# Side-chain swaps in an antibody against HspQ

The target is the heat shock protein HspQ. The site combines a helix, neighbouring strands and several loops, with a mixture of charged, polar and hydrophobic side chains.

Target sequence: MAPTARFYIGQIVYHRRLAYRGVVVDADPEYSGSDAWYDSVARSRPPRNEPWYRILVDGTEQETYVAERHLAPDPTGEPVRHPEVERSFRGYAEGRYQVDTH

Starting antibody variable domains: VH: QVQLVESGGGVVQPGRSLRLSCASSGFTVRSYFMHWVRQPPGKGLEWVAFIFGPEGLTYYSDSVKGRFTISRDNSKNTVYLQMNSLRAEDTALYYCARFDYLNPRLPPRNYWGQGTLVTVSS VL: EIVLTQSPSSLSASVQDRVTITCRASQVIYKNLAWFQQKPGKAPKLLIYAASYLQSGVPSRFRGSGSGTDFTLTISSLQPEDFATYYCQQSYDDKLTFGGGTKVDIK

Predicted complex (target, then binder):
């Protein structure tokens, strides 16, 4: 049975260890990156068979790939400042971003 | 093109302070892990500190914690190392560096400046 | 802090020799180890990341291996341009550390 993602596309989240907020732009049910990247950055070795997320990092032009265990809901719900946000979402309302049908 | 240029090194007496700068171009310093790494003349590399992200997360080596402060000015795209209570063992060439591997769609990349020499002597 | 112990501290070898450098970590760091090359007067250059992955543009005579606490850098056929000092570096902890370095001299 595939794991159920805890965070949705358009949700504003917080990275517990690296201390940044951002918005989810994609979610994988399991780790879908390369072995080289996992061996380089996944120091805590989070399970590969649970959800991983692509995050647009607030206040930067950076995109990250993050295991579910490292994320929490952002308590502020404030908008995310990132060059790709307008291209990625219809809009922002009530602490979250609205997605297109695809 | 990514460039890192350190400055502010010089000769100072023990117990004094010095501030190093790392002027950066071709990227936004707020978006990346920015490091200071030092190398005493004729000796090995020693990591000193990093600063990362919009909130400015910082970590320090045990040898400098409490004496050195890494900071940045995002409007000048510049990282600083404030070095207080300098000791003879702080004598080194100080490098600024950017280490990248947060985005899996990009290869790992390391960028280093040329270094700025700090000499702590009586 | 995680201590990295490199061995040997220096060595001399002839062109085309096989050279082996070791790095031992004071605790398990899985594969979070990199190898750097530094030539005199230059900044370090990344050779190997994640213990065994070759950085782009690095010759295939360089090979990294190991995991856990014991790691090895091997140069299968030493070339004159490989005269340098080599450092291992861990990124398992937020406080990064380097090994003490290994100076490789060409006979």
């Amino acid at each position: 049975m595939a794991p159920t993602a805890r965070f949705y596309i358009g949700q504003i989240v917080y990275h517990r260890r690296l201390a940044y907020r951002g918005v989810v732009v994609d979610a994988d049910p399991e780790y879908s990156g390369s072995d080289a990247w996992y061996d380089s950055v996944a120091r805590s070795r989070p399970p590969r068979n649970e959800p991983w997320y692509r995050i647009l990092v607030d206040g930067t032009e950076q995109e990250t790939y993050v295991a579910e265990r490292h994320l929490a809901p952002d308590p502020t719900g404030e908008p995310v400042r990132h060059p790709e946000v307008e291209r990625s979402f219809r809009g922002y309302a009530e602490g979250r971003y609205q997605v297109d049908t695809h | 093109q990514v460039q890192l240029v350190e400055s502010g090194g010089g000769v100072v007496q023990p117990g004094r302070s010095l501030r190093l700068s790392c002027a950066s171009s071709g990227f936004t310093v707020r978006s990346y892990f920015m490091h200071w790494v030092r190398q005493p003349p004729g000796k090995g590399l020693e990591w000193v500190a990093f600063i990362f992200g919009p909130e400015g997360l910082t970590y320090y080596s045990d040898s400098v914690k409490g004496r050195f402060t890494i900071s940045r000015d995002n409007s000048k795209n510049t990282v600083y190392l404030q070095m207080n209570s300098l000791r003879a063992e702080d004598t080194a060439l100080y490098y600024c560096a950017r280490f990248d591997y947060l985005n899996p769609r990009l290869p790992p990349r390391n960028y280093w400046g040329q270094g700025t020499l700090v000499t702590v002597s009586s | 802090e995680i201590v990295l112990t490199q061995s040997p501290s220096s060595l001399s070898a002839s062109v085309q020799d096989r050279v082996t450098i070791t790095c031992r970590a004071s605790q398990v760091i899985y594969k979070n180890l990199a190898w750097f090359q530094q030539k005199p007067g230059k900044a370090p250059k990344l050779l190997i990341y994640a213990a065994s992955y070759l950085q782009s543009g690095v010759p295939s005579r360089f090979r990294g291996s190991g995991s856990g606490t014991d790691f090895t850098l091997t140069i299968s056929s030493l070339q004159p341009e490989d005269f340098a000092t080599y450092y291992c570096q861990q990124s398992y902890d937020d406080k990064l550390t380097f090994g003490g370095g290994t100076k490789v001299d060409i006979k």

Nothing here has been made or tested, so all structures and binding effects are predictions.

Numbering is sequential along each chain, and three-letter names without a chain label belong to the target. Each trial is compared with the reference, the best design so far, and its swaps carry forward only if it improves on that design.

## Heavy-chain threonine 28 to lysine and phenylalanine 33 to tyrosine; light-chain aspartate 94 to glutamate

The threonine grazes Glu61, the phenylalanine grazes Leu18, and the aspartate forms salt bridges with Arg17 and Arg43. If we make these swaps, do we lose affinity?

Yes, predicted affinity falls. The new residues keep the same contacts, including the salt bridges, so the cause is unclear.

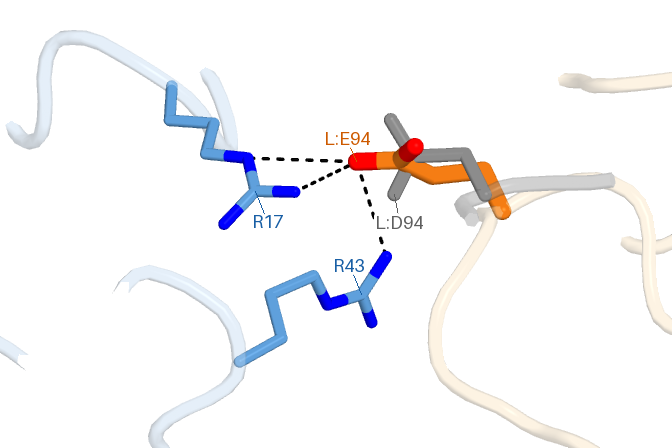
Light-chain aspartate 94 to glutamate beside Arg17 and Arg43, with the old side chain gray, the new one orange and target residues blue. In every panel, a dashed line is a polar contact in that particular model; the discussion ignores those that don't recur across predictions.

## Heavy-chain phenylalanine 33 to proline and leucine 57 to isoleucine

The phenylalanine brushes Leu18, and the leucine rests against it. Is the effect enhancing, neutral or detrimental?

Strongly detrimental, by prediction. No reliable binding arrangement emerges. Proline may distort the backbone, or isoleucine's earlier branching may fit Leu18 poorly.

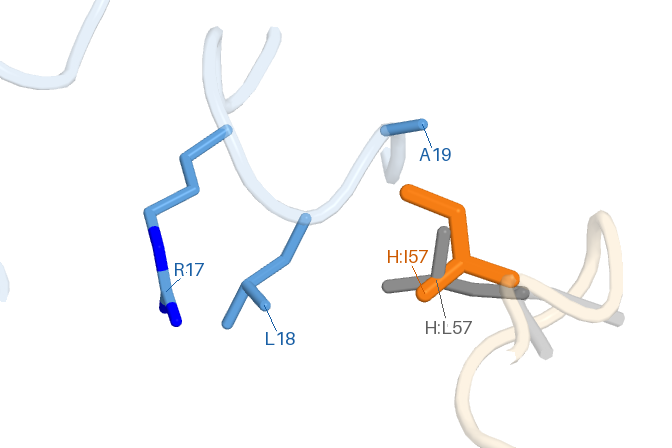
Heavy-chain leucine 57 to isoleucine, with Arg17, Leu18 and Ala19.

## Heavy-chain threonine 28 to serine and tyrosine 32 to leucine

The threonine lies at the edge of Glu61, while the tyrosine leans on Gln62. What happens to binding strength?

It is predicted to decrease, and the antibody's placement becomes uncertain. Leucine may be a poor substitute for a flat ring against glutamine, though the serine could also contribute.

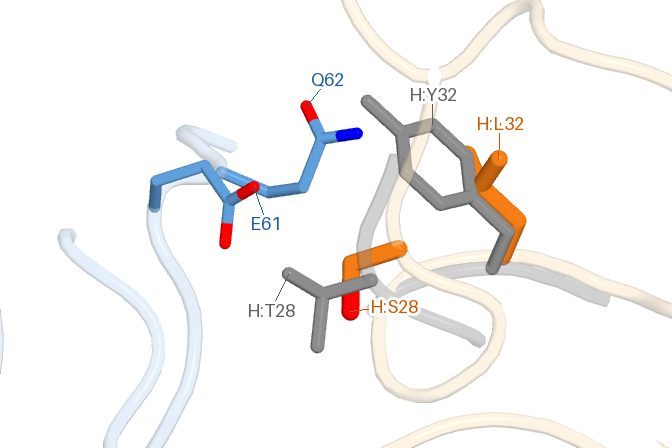
Heavy-chain tyrosine 32 to leucine and threonine 28 to serine, with Glu61 and Gln62.

## Heavy-chain serine 31 to asparagine and proline 104 to isoleucine

The serine touches Thr60 and hydrogen-bonds to Glu61; the proline sits against Trp37 and Tyr65. Is it true that these swaps would impair recognition?

Not true; modelled recognition stays about steady. Both retain their contacts. Asparagine adds a hydrogen bond from its backbone to Gln62, and isoleucine makes a backbone-to-backbone bond with Glu63. Heavy-chain Pro54 leaves Thr60, perhaps offsetting the gains. The starting design remains the reference.

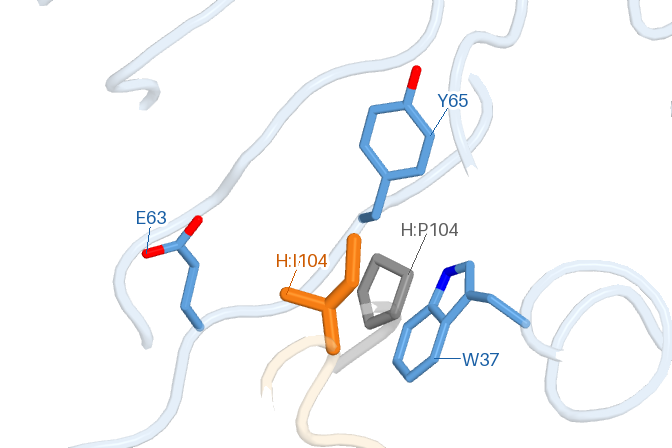
Heavy-chain proline 104 to isoleucine, with Trp37, Glu63 and Tyr65.

## Heavy-chain arginine 105 to lysine and leucine 106 to glutamate

The arginine forms a salt bridge with Glu63 but lies near the like-charged Arg54. The leucine has no lasting target contact. Good or bad for binding?

Good, in the prediction, and both swaps enter the reference. Lysine keeps the bridge and the positive neighbour, while glutamate makes no stable contact. An added negative charge might ease repulsion from Arg54, but the contacts do not explain the gain.

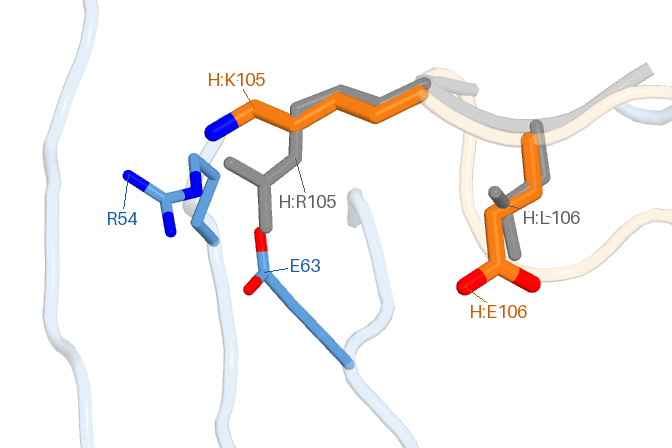
Heavy-chain arginine 105 to lysine and leucine 106 to glutamate, with Arg54 and Glu63.

## Heavy-chain serine 31 to lysine and proline 104 to glycine; light-chain tyrosine 92 to proline

The serine meets Thr60, Glu61 and Gln62, and the proline meets Trp37 and Tyr65. The tyrosine lies against Arg43 and hydrogen-bonds to it through its own backbone. Do we lose affinity?

Yes, computed affinity falls sharply, leaving no dependable model of the complex. Glycine removes packing surface and proline replaces an aromatic ring, so several parts of the interface may suffer together.

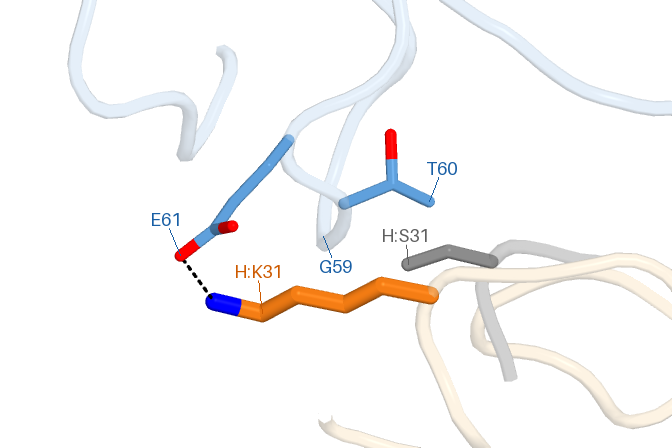
Heavy-chain serine 31 to lysine, with Gly59, Thr60 and Glu61.

## Heavy-chain asparagine 103 to aspartate; light-chain tyrosine 53 to arginine

The asparagine touches Glu63. The tyrosine covers Ala36 and Asp39, hydrogen-bonding to the latter. Enhancing, neutral or detrimental?

The prediction is severely detrimental, with no trustworthy placement. Aspartate may repel Glu63, and arginine, although complementary in charge to Asp39, may not reproduce the ring's fit against the helix.

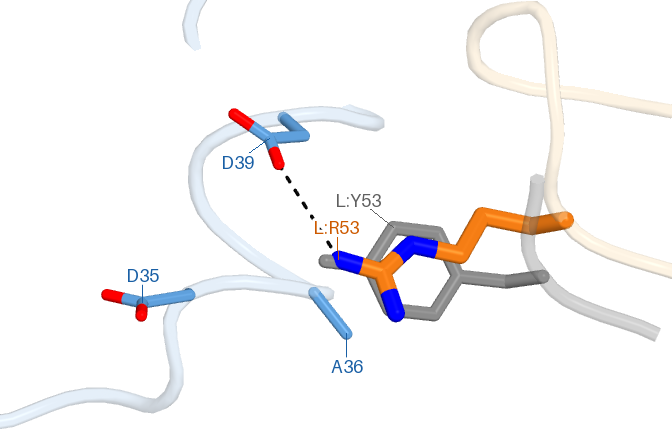
Light-chain tyrosine 53 to arginine, with Asp35, Ala36 and Asp39.

## Light-chain tyrosine 92 to histidine and aspartate 93 to tyrosine

The tyrosine packs and hydrogen-bonds with Arg43, which the aspartate only skims. How does binding strength respond?

It is expected to decrease greatly. Histidine still touches Arg43 and bonds to its backbone, and the new tyrosine only skims it. Elsewhere contacts shift, with heavy-chain Tyr101 leaving Trp37 and Ser40. A smaller ring and a lost negative charge may both suit the arginine less well.

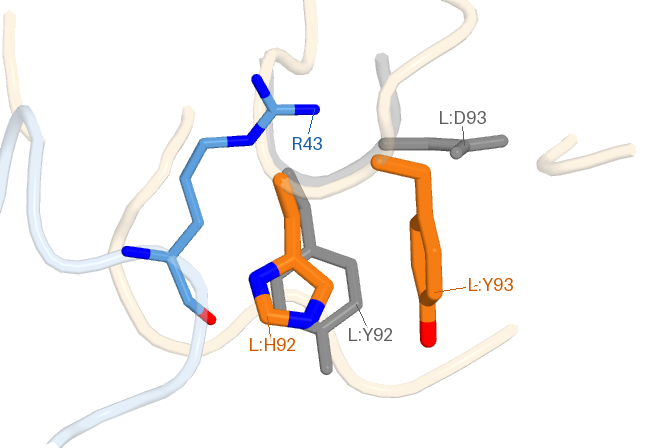
Light-chain tyrosine 92 to histidine and aspartate 93 to tyrosine, with Arg43.

## Heavy-chain asparagine 103 to threonine and proline 104 to tryptophan

The asparagine rests on Glu63, and the proline on Trp37 and Tyr65. Would recognition be impaired?

No, predicted recognition improves, and this becomes the reference. Threonine hydrogen-bonds to Gln62 and, through its backbone, to Trp37. Tryptophan spans Gly33, Trp37, Arg54, Glu63, Thr64 and Tyr65, and pairs backbones with Glu63.

Isoleucine made that backbone bond without a net gain, so the broad ring or the threonine's bonds probably matter more. The improvement comes even though heavy-chain Lys105 loses its salt bridge.

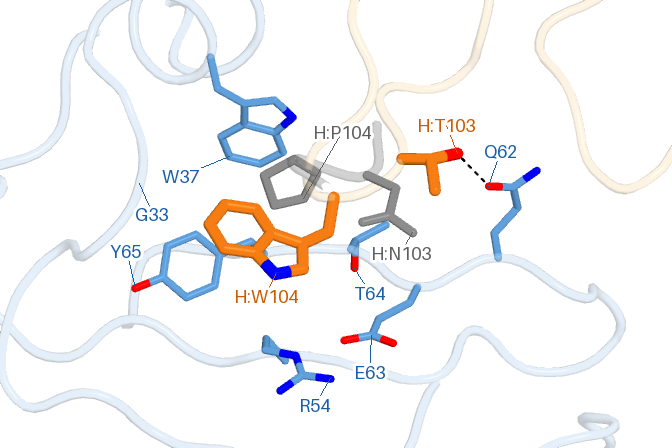
Heavy-chain proline 104 to tryptophan and asparagine 103 to threonine, with Trp37, Arg54 and Gln62 through Tyr65.

## Heavy-chain glutamate 106 to glycine; light-chain tyrosine 30 to asparagine

The glutamate now grazes Trp37, and the tyrosine lies along Arg45. Does this help or hurt binding?

It hurts predicted binding. Glycine still grazes Trp37. Asparagine keeps touching Arg45 and bonds to the backbone of Arg43, but light-chain Asn32 loses its own bond there. With one bond merely traded for another, the missing ring or a floppier heavy-chain loop may explain the decline.

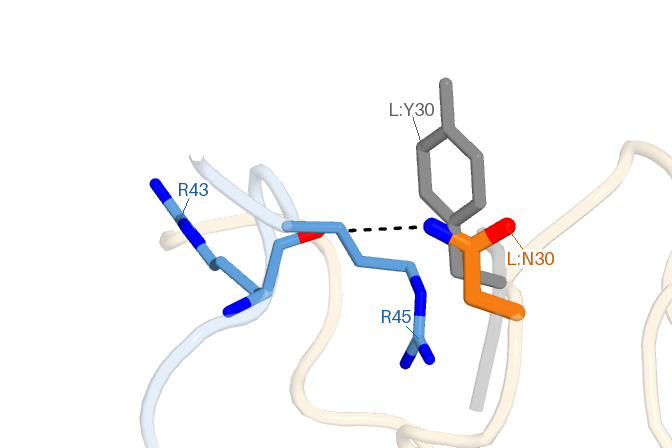
Light-chain tyrosine 30 to asparagine, with Arg43 and Arg45.

## Heavy-chain arginine 30 to threonine and phenylalanine 33 to methionine

The arginine touches Gly59 and bonds to its backbone, while the phenylalanine now sits against Leu18. Do these swaps cost affinity?

No, modelled affinity is roughly kept, and the reference stands. Both replacements make only glancing contact, and heavy-chain Ser31 loses its bond to Glu61. These interactions appear dispensable here.

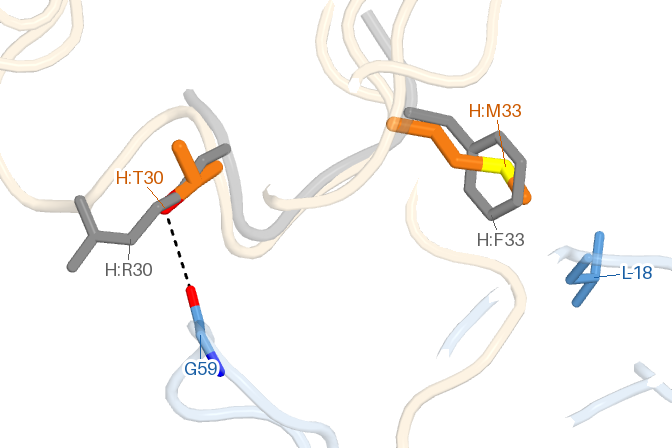
Heavy-chain arginine 30 to threonine and phenylalanine 33 to methionine, with Leu18 and Gly59.

## Heavy-chain phenylalanine 33 to tryptophan; light-chain tyrosine 92 to tryptophan and aspartate 94 to serine

The phenylalanine contacts Leu18. The tyrosine packs and bonds with Arg43, and the aspartate forms a salt bridge with it. How would you classify the effect?

It is computed to be highly detrimental, and no convincing complex forms. Serine gives up the charge pairing, and either tryptophan may crowd its surroundings.

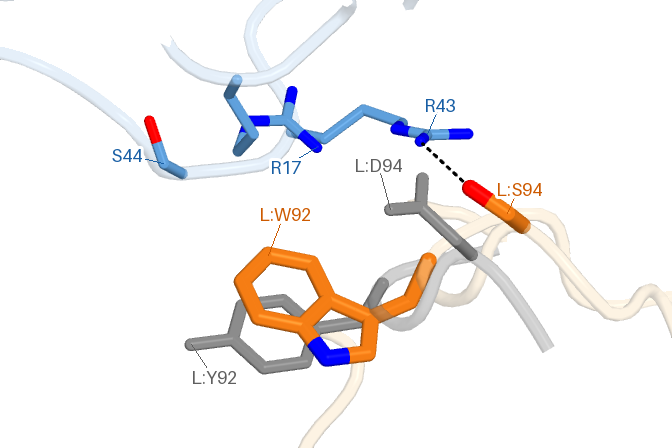
Light-chain tyrosine 92 to tryptophan and aspartate 94 to serine, with Arg17, Arg43 and Ser44.

## Heavy-chain phenylalanine 33 to tryptophan; light-chain aspartate 94 to asparagine

Again the phenylalanine starts against Leu18 and the aspartate paired with Arg43. What is the impact on binding strength?

Predicted strength drops steeply. Asparagine reduces the salt bridge to a hydrogen bond. Tryptophan still reaches Leu18, but heavy-chain Phe52 leaves Tyr20. The preceding trial's light-chain tryptophan is therefore not needed for a large loss; the missing charge, bulk near Leu18, or both may suffice.

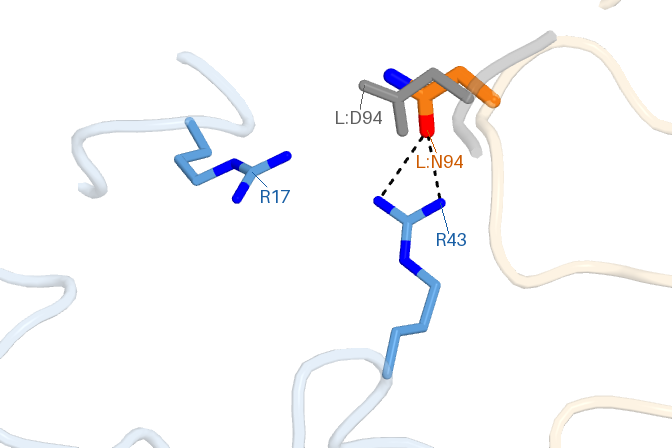
Light-chain aspartate 94 to asparagine, with Arg17 and Arg43.

## Heavy-chain arginine 30 to tyrosine and leucine 102 to serine

The arginine bonds to the backbone of Gly59, and the leucine lightly touches Trp37, Val41 and Thr64. Would these swaps impair recognition?

Yes, severely, according to the prediction. Tyrosine touches Gly59 without the bond. Serine settles against Trp37 and Val41 and bonds to Ser40, but heavy-chain Thr103 loses its bond to Gln62. The threonine trial tolerated losing the Gly59 bond, which points toward a rearranged loop around serine or an awkward fit for tyrosine.

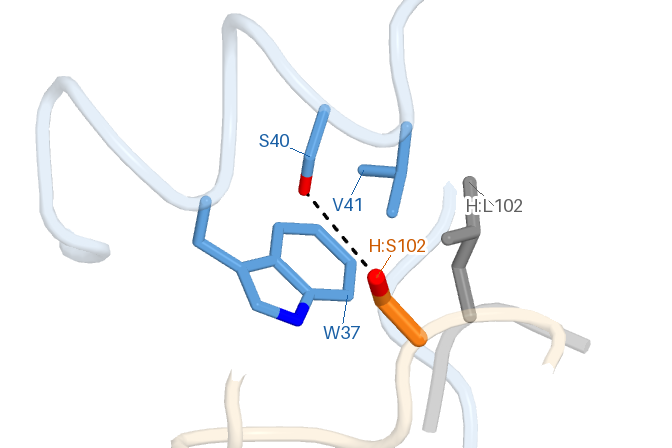
Heavy-chain leucine 102 to serine, with Trp37, Ser40 and Val41.

## Heavy-chain tyrosine 101 to tryptophan; light-chain aspartate 93 to glutamate

The tyrosine has no consistent target contact in this reference, and the aspartate brushes Arg43. Good or bad for binding?

Neither, as modelled, so neither swap is kept. Glutamate also just brushes Arg43, while tryptophan reaches Leu18, Tyr20, Val57, Gln62 and Thr64. Why this extra packing brings no benefit is unclear.

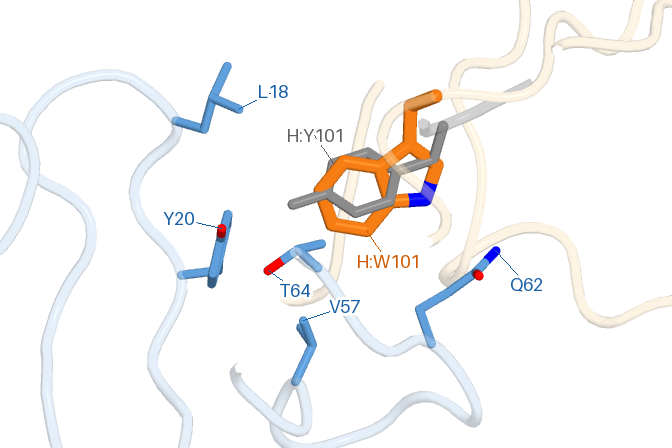
Heavy-chain tyrosine 101 to tryptophan, with Leu18, Tyr20, Val57, Gln62 and Thr64.

## Heavy-chain glutamate 55 to threonine, tyrosine 101 to glutamate and leucine 102 to tyrosine

The glutamate grazes Ala19, the tyrosine has no steady partner, and the leucine skims Trp37, Val41 and Thr64. Do we lose affinity?

No, we gain predicted affinity, and all three swaps join the reference. Threonine bonds to the backbone of Leu18 and nestles against Tyr20. The new tyrosine lies on Gln62, while the new glutamate only brushes Val41. Heavy-chain Phe52 and Thr103 add packing with Leu18 and Gln62, respectively. A closer fit at both patches is plausible, though no swap can be credited alone.

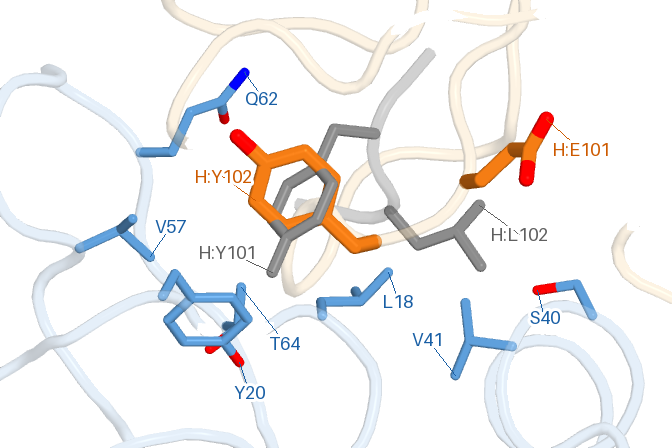
Heavy-chain leucine 102 to tyrosine and tyrosine 101 to glutamate, with nearby Tyr20, Val41, Gln62 and Thr64.

## Light-chain lysine 31 to arginine, alanine 50 to valine and tyrosine 92 to tryptophan

The lysine forms a salt bridge with Asp39, the alanine fits against Asp39 and Ser40, and the tyrosine holds Arg43. Is the change enhancing, neutral or detrimental?

Very detrimental, by prediction, with no credible binding arrangement. Each swap preserves chemical character but adds bulk, suggesting there is little spare room on this side.

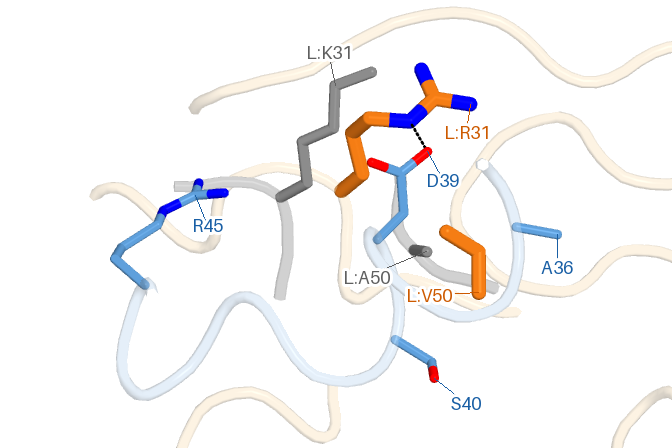
Light-chain alanine 50 to valine and lysine 31 to arginine, with Ala36, Asp39, Ser40 and Arg45.

## Heavy-chain threonine 28 to valine and threonine 103 to arginine; light-chain tyrosine 49 to lysine

Heavy-chain Thr28 grazes Glu61, and heavy-chain Thr103 bonds to Trp37 and Gln62. The tyrosine, a framework residue, rests on Ser40. What becomes of binding strength?

It decreases in the prediction. Valine still grazes Glu61, and arginine keeps the backbone bond to Trp37 but loses the bond to Gln62. Lysine scarcely reaches Ser40, and heavy-chain Tyr32 leaves Gln62. A looser hold on Gln62 and the helix may be responsible.

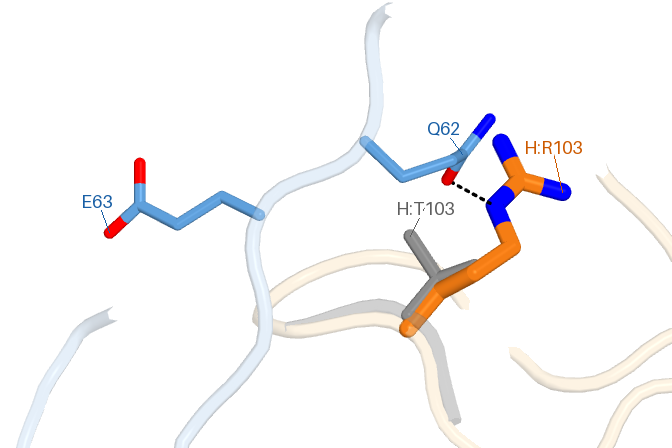
Heavy-chain threonine 103 to arginine, with Gln62 and Glu63.

## What HspQ asks of a binder

The best design carries heavy-chain Thr55, Glu101, Tyr102, Thr103, Trp104, Lys105 and Glu106, with an unchanged light chain. It is predicted to bind far better than the start, through a confidently modelled interface.

Final sequences: VH: QVQLVESGGGVVQPGRSLRLSCASSGFTVRSYFMHWVRQPPGKGLEWVAFIFGPTGLTYYSDSVKGRFTISRDNSKNTVYLQMNSLRAEDTALYYCARFDEYTWKEPPRNYWGQGTLVTVSS VL: EIVLTQSPSSLSASVQDRVTITCRASQVIYKNLAWFQQKPGKAPKLLIYAASYLQSGVPSRFRGSGSGTDFTLTISSLQPEDFATYYCQQSYDDKLTFGGGTKVDIK

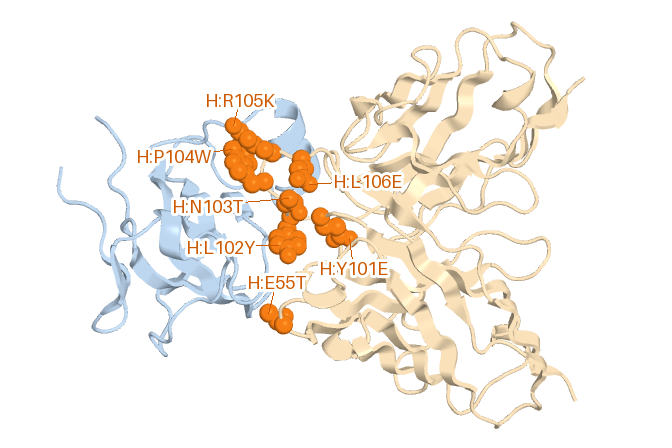
The final complex, with the target pale blue, the binder pale orange and side chains that differ from the start as orange spheres.

The predictions favor a broad aromatic at heavy-chain 104, spanning Trp37 and Tyr65, beside a small hydrogen-bonding residue at heavy-chain 103. Tyrosines at heavy-chain 32 and 102 cover Gln62. Around Leu18 and Tyr20, they favor hydrophobic heavy-chain Phe52 and Leu57, with Thr55 of that chain bonding to the target backbone.

On the light chain, they favor keeping lysine 31, alanine 50 and tyrosine 53 against Asp39, tyrosine 30 against Arg45, and tyrosine 92 with aspartate 94 at Arg43.

Because the swaps came in groups, the cautions are inferences. Avoid extra bulk at heavy-chain 33 or light-chain 50, charge at heavy-chain 103, and replacing light-chain Tyr92 or neutralizing light-chain Asp94. Added contacts alone do not guarantee better predicted binding.